Researcher: What is the target, and where does the binder sit? These are the sequences.

Target: MKLSLEQKSNLIKLSEKASDLLINIIDEDLPSVKQPTNRDLEFKKILAQIYQICPLLSDSYTLMYNHIQKQKIYPQDKYYKRLRKG

Starting minibinder: SSATLKITIHVLRILQIFAKRSGTLNPEAAERYRRALERLERLKREGGDSPADRRRKGAEARRVAAELLRFNDVPASMRQWARIMIRVQAEADQ

Predicted structure:
């Protein structure tokens, strides 16, 4: 990854904010994909800024976010454990 | 500053939190993450704050994380996210 020192510093600051928001999103019980909260909107806004510096990192955050929201829609102990399919 | 150590603790904790909430962390994987984080927290508390001490702590944090992230305990995209985060901080710390 070939980034300037300024880009690296900015990326780190943005990533700290994104990660802090993501922790709070993980703790939320209800899915918010259809009705984004202010936290979801701020997270996506920060990901857009990260994308300008490191698209791979921004895409990785998006995949994490999607995994988290999917888990809220399909809770594991009600859906996957009862199916018992290998 | 050992910012690399701090970021490493942070990203591994996020992976642990996600895996715990999703209910997908088997006991062996849970123990691997617990042990890694415990080691890094001890390293953070150790004395020595010279530039050489900070480089040593950062290098050890990278080694611990690299070993842990070789296991398929969490989704590959999350492991790649953690690697990119740690690498960017380590390059900024040099």
């Amino acid at each position: 990854m070939k980034l300037s020192l300024e880009q690296k510093s900015n990326l780190i600051k943005l990533s700290e904010k994104a990660s802090d928001l993501l922790i709070n999103i993980i703790d939320e019980d209800l899915p918010s994909v259809k009705q984004p909260t202010n936290r979801d909107l701020e997270f996506k806004k920060i990901l857009a800024q990260i994308y300008q510096i490191c698209p791979l990192l921004s895409d990785s955050y998006t995949l994490m976010y999607n995994h988290i929201q999917k888990q809220k829609i399909y809770p594991q102990d009600k859906y996957y454990k009862r199916l018992r399919k290998g | 500053s050992s910012a690399t150590l701090k970021i490493t603790i942070h990203v591994l904790r996020i992976l642990q939190i996600f895996a715990k909430r999703s209910g997908t962390l088997n006991p062996e994987a849970a123990e691997r993450y617990r042990r890694a984080l415990e080691r890094l927290e001890r390293l953070k508390r150790e004395g020595g704050d010279s530039p050489a001490d900070r480089r040593r702590k950062g290098a050890e944090a990278r080694r611990v994380a690299a070993e842990l992230l070789r296991f398929n305990d969490v989704p590959a995209s999350m492991r790649q996210w953690a690697r990119i985060m740690i690498r960017v901080q380590a390059e900024a710390d040099q």

Modeller: The target is an archaeal four helix bundle protein. Its site is a largely helical surface, with hydrophobic residues such as I12, I23, I26, L57 and M64 among polar ones such as S15, S19 and S60. The 94-residue binder lays its helices 1 and 4 against it. All structures and binding outcomes here come from computation, not measurement.

Researcher: What does Q89I, in binder helix 4, do?

Modeller: Computed binding goes up sharply, and this becomes the baseline, the design that mutations are added to and compared with. Glutamine rests against target I12, while isoleucine reaches S15 too. Helix 1 also adjusts: binder I7, H10 and I14 pick up target S15, I23 and I26 respectively, though binder R21 leaves D27. A better fit across both helices may explain the gain.

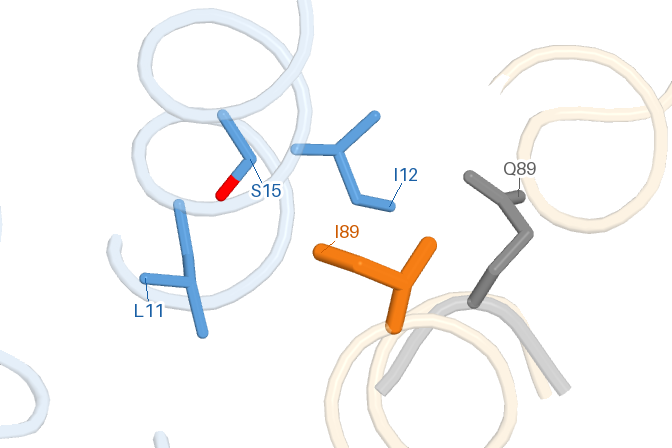
Q89I beside target L11, I12 and S15, with the old side chain gray, the new one orange and target residues blue. Only one of the repeated predictions is pictured each time, with dashes for its possible hydrogen bonds; some don't hold up in repeat predictions, and the text doesn't count them.

Researcher: And R87M, on the same helix?

Modeller: It ranks lower, so R87 stays. Arginine only grazes target L56, and methionine has no lasting contact. So small a difference doesn't readily explain the drop.

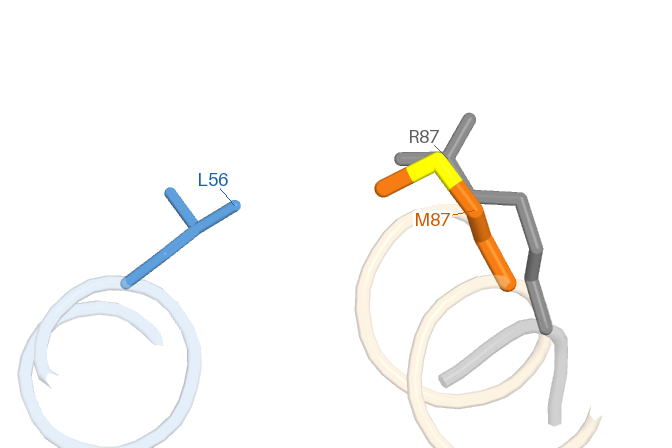
R87M near target L56.

Researcher: What about R21L, in helix 1?

Modeller: Predicted affinity falls steeply, and the mutation is dropped. Arginine forms a salt bridge with target D29, lies against I26 and hydrogen bonds to that residue's backbone. Leucine offers only a backbone hydrogen bond to target Q71, and binder F18 stops packing against Q71. This end of the site seems to suit a long, charged hydrogen bond donor.

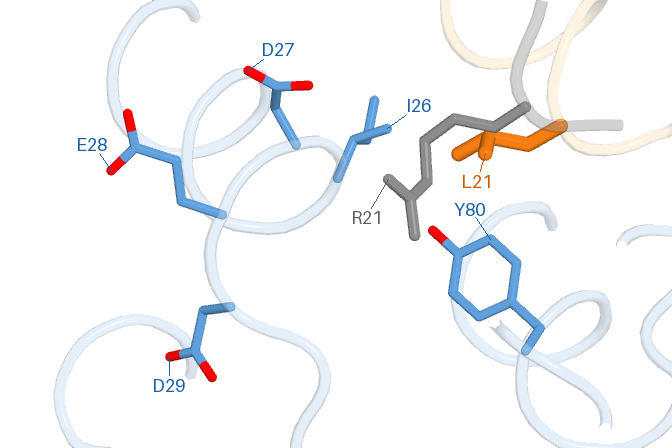
R21L with target I26, D27, E28 and D29.

Researcher: How does I17L fare, a turn away?

Modeller: The modelled interaction gets stronger, and L17 joins the baseline. Either side chain sits on target I26, but the neighbours shift. Binder R13, I14 and R21 gain target I23, M64 and Q71 respectively, while I14 and R21 stop packing against I26 and binder K6 loses its salt bridge to E16. Leucine's different branching may let helix 1 settle better.

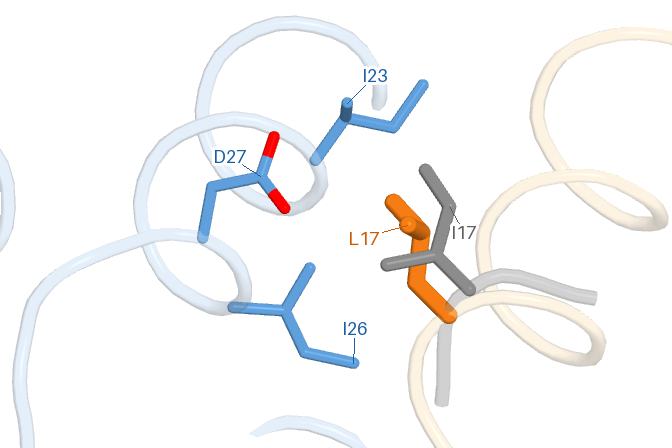
I17L with target I23, I26 and D27.

Researcher: What happens with N72S, in a binder loop?

Modeller: The ranking holds about level, so the baseline keeps N72. Neither residue steadily touches the target. Changes elsewhere, including the return of binder K6's salt bridge, bring no net benefit.

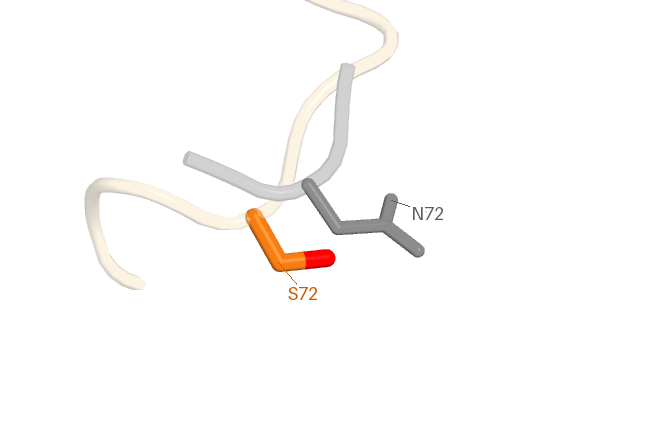
N72S, with no target residue close enough to draw.

Researcher: And S22A, in helix 1?

Modeller: Computed binding is about the same, and S22 stays. Serine skims target Q71 and Y80, whereas alanine settles against Q71, apparently to little effect.

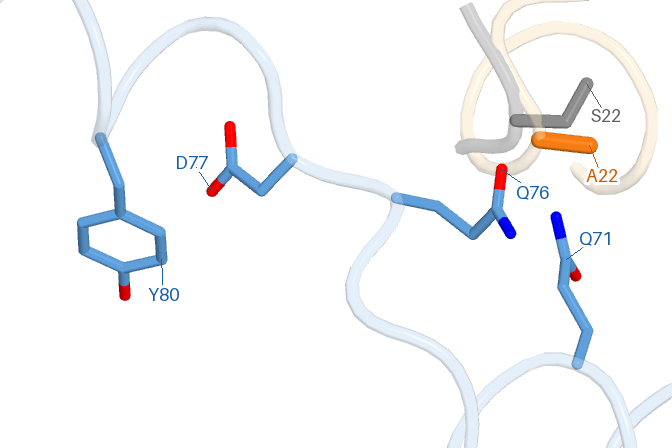
S22A near target Q71, Q76, D77 and Y80.

Researcher: What about F18W/V88R, which changes both contact helices?

Modeller: This trial ranks lower, and neither mutation is kept. In helix 1, phenylalanine nestles against target I26, H67, I68 and Q71. Tryptophan retains only Q71, adding a hydrogen bond there. In helix 4, arginine keeps valine's contact with target L57 but loses M1. Lost hydrophobic packing is a plausible cause, though either mutation could be responsible.

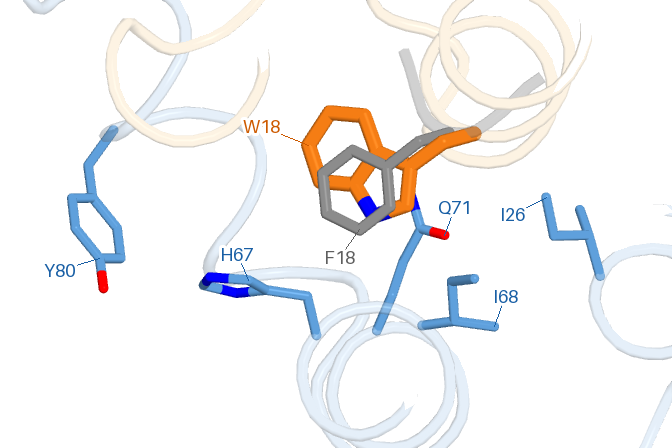
F18W among target I26, H67, I68 and Q71.

Researcher: How does W81Q/M85Q, in helix 4, compare?

Modeller: Predicted affinity rises, and both enter the baseline. Tryptophan lies against target S60 and M64 and hydrogen bonds to the S60 backbone. Q81 lies against S60 and L63, bonding to S60 through both its backbone and side chain. Q85 keeps methionine's contacts with target L57 and Y61, adds M64 and also bonds to S60. Binder H10 gains a hydrogen bond to target S19. Glutamines may satisfy a hydroxyl in hydrophobic surroundings while still packing, but neither mutation can be credited alone.

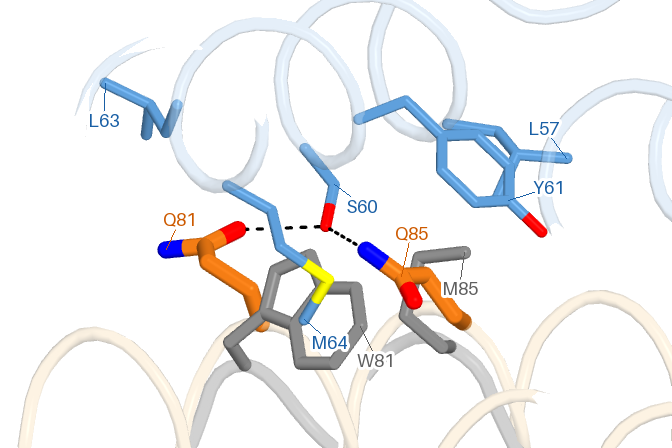
W81Q/M85Q with target L57, S60, Y61, L63 and M64.

Researcher: And I7V/T24R?

Modeller: It ranks about the same, leaving the baseline unchanged. In helix 1, valine touches target E16 where isoleucine touches S15. In the loop, threonine has no stable partner and arginine merely brushes target D77.

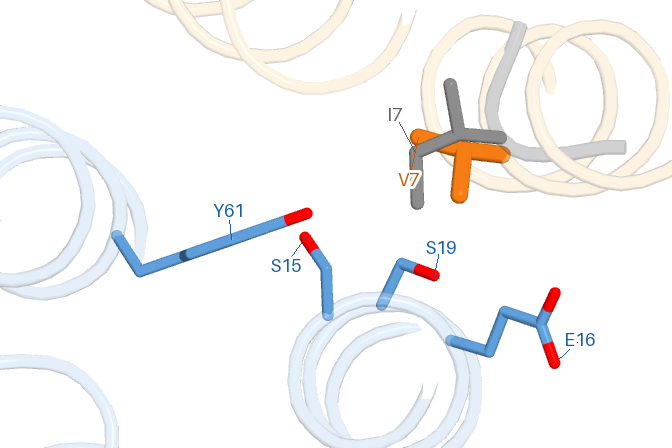
I7V near target S15, E16, S19 and Y61.

Researcher: What does F18I do?

Modeller: Predicted affinity holds roughly steady, and F18 remains. Isoleucine preserves the packing against target I26, H67 and I68 and the backbone hydrogen bond to Q71, giving up only the packing against Q71. An aromatic ring therefore seems optional.

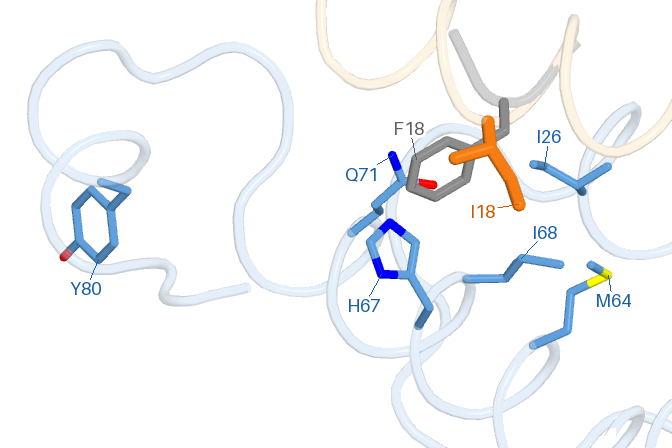
F18I among target I26, M64, H67, I68 and Q71.

Researcher: How about F18K/A92Y?

Modeller: The modelled interaction gets weaker, so both are set aside. Lysine reaches target H67, I68 and Q71 but loses I26. In helix 4, alanine meets target K8 and I12, while tyrosine meets L3, K8 and L11, and binder I89 loses L11. A charge in a hydrophobic patch or crowding by tyrosine could be costly, and this trial can't separate them.

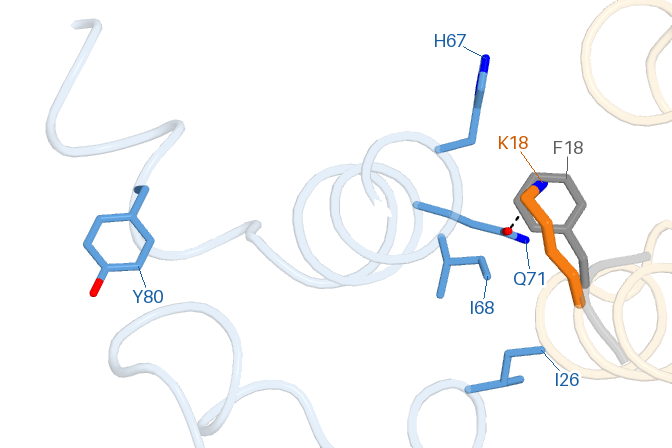
F18K among target I26, H67, I68 and Q71.

Researcher: And D93N, near the end of helix 4?

Modeller: Computed binding hardly moves, and D93 stays. Asparagine rests on target I12, which aspartate only skims, but that peripheral contact seems to count for little.

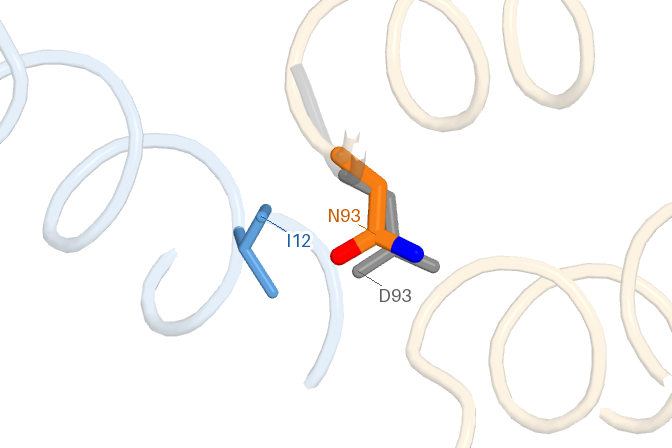
D93N beside target I12.

Researcher: What happens with I89N?

Modeller: It ranks about level with the baseline, which keeps I89. Asparagine trades packing against target L11, I12 and S15 for a hydrogen bond to S15. So hydrophobicity isn't required here, at least in this baseline. Isoleucine and asparagine both engage S15, unlike the starting glutamine, and that may be what matters.

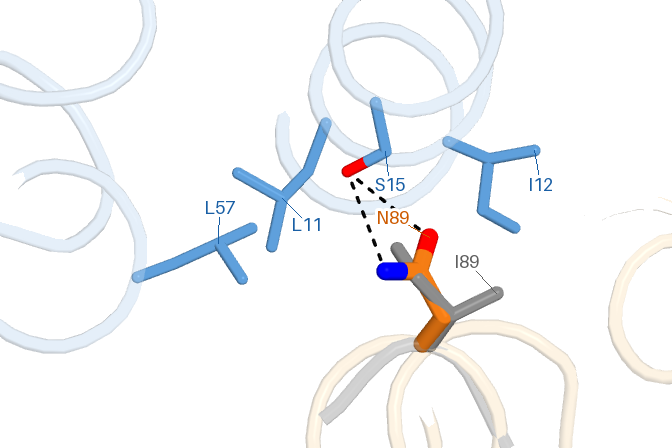
I89N with target L11, I12, S15 and L57.

Researcher: What about T24Y, in the loop?

Modeller: Predicted affinity is essentially unchanged, so T24 stays. Tyrosine makes glancing contact with target K81 and R84, little more than threonine's lack of any steady contact.

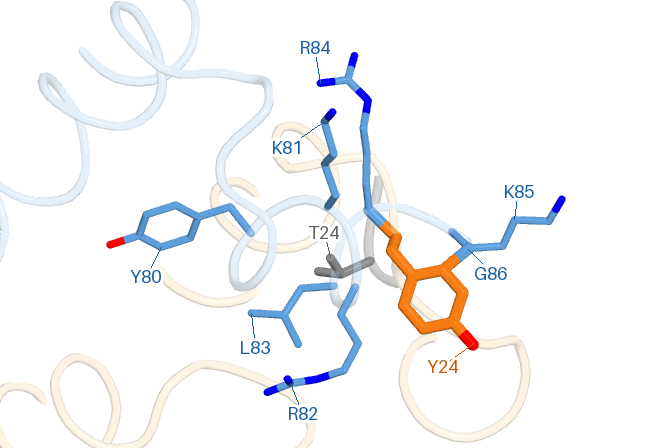
T24Y near the target stretch from Y80 to G86.

Researcher: And K6R, in helix 1?

Modeller: The modelled interaction is about as strong, and K6 is retained. Either positive side chain forms a salt bridge with target E16. Arginine lacks lysine's packing there, and binder H10 loses its hydrogen bond to S19, without evident cost.

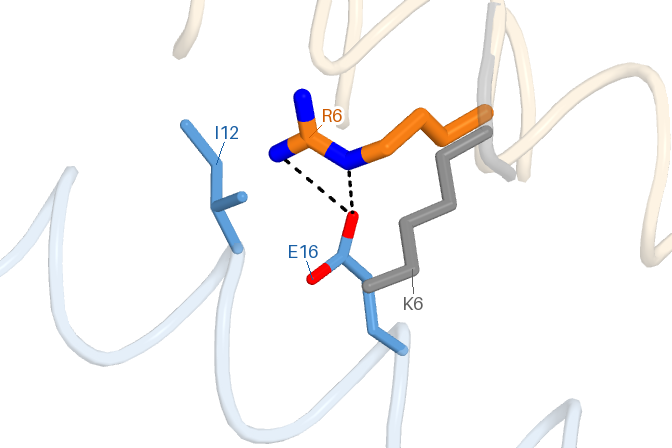
K6R with target I12 and E16.

Researcher: How does P75Y fare, in the loop before helix 4?

Modeller: The ranking is much the same, so P75 stays. Proline has no regular contact, while tyrosine lies against target H67, Y79 and Y80. The contacts don't explain why this extra packing brings nothing.

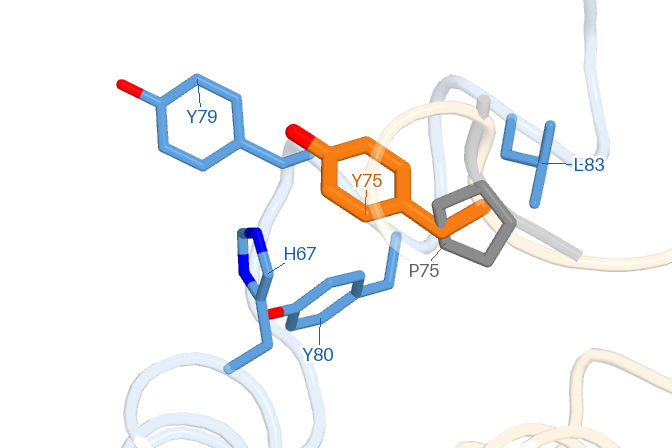
P75Y with target H67, Y79, Y80 and L83.

Researcher: Which design comes out best overall?

Modeller: The one carrying I17L/W81Q/M85Q/Q89I. It ranks far higher than the start, and its interface is predicted with confidence.

Its sequence: SSATLKITIHVLRILQLFAKRSGTLNPEAAERYRRALERLERLKREGGDSPADRRRKGAEARRVAAELLRFNDVPASMRQQARIQIRVIAEADQ

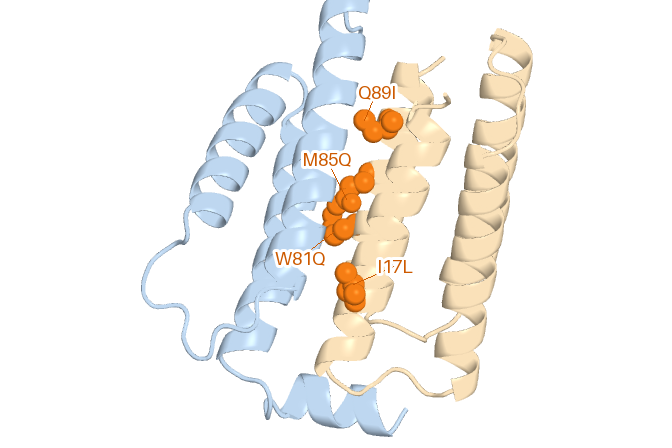
The final complex, with the target pale blue, the binder pale orange and side chains that differ from the start as orange spheres.

Researcher: So what does this target want from a binder?

Modeller: On binder helix 1, the predictions favor hydrophobic I14 and L17 along target L22, I23 and I26, with phenylalanine or isoleucine at 18 spanning target I26, H67 and I68. They strongly favor arginine over leucine at 21, where it ends up hydrogen bonding to the target backbone at I26 and E28. Lysine or arginine at 6 can pair with target E16.

On helix 4, they favor glutamines together at 81 and 85 around target S60, and a residue at 89 that engages target S15, whether isoleucine or asparagine. The binder loop mutations tried offer no computed advantage. The changes to avoid are R21L, R87M and the pairs F18W/V88R and F18K/A92Y, both of which take binder position 18 off target I26.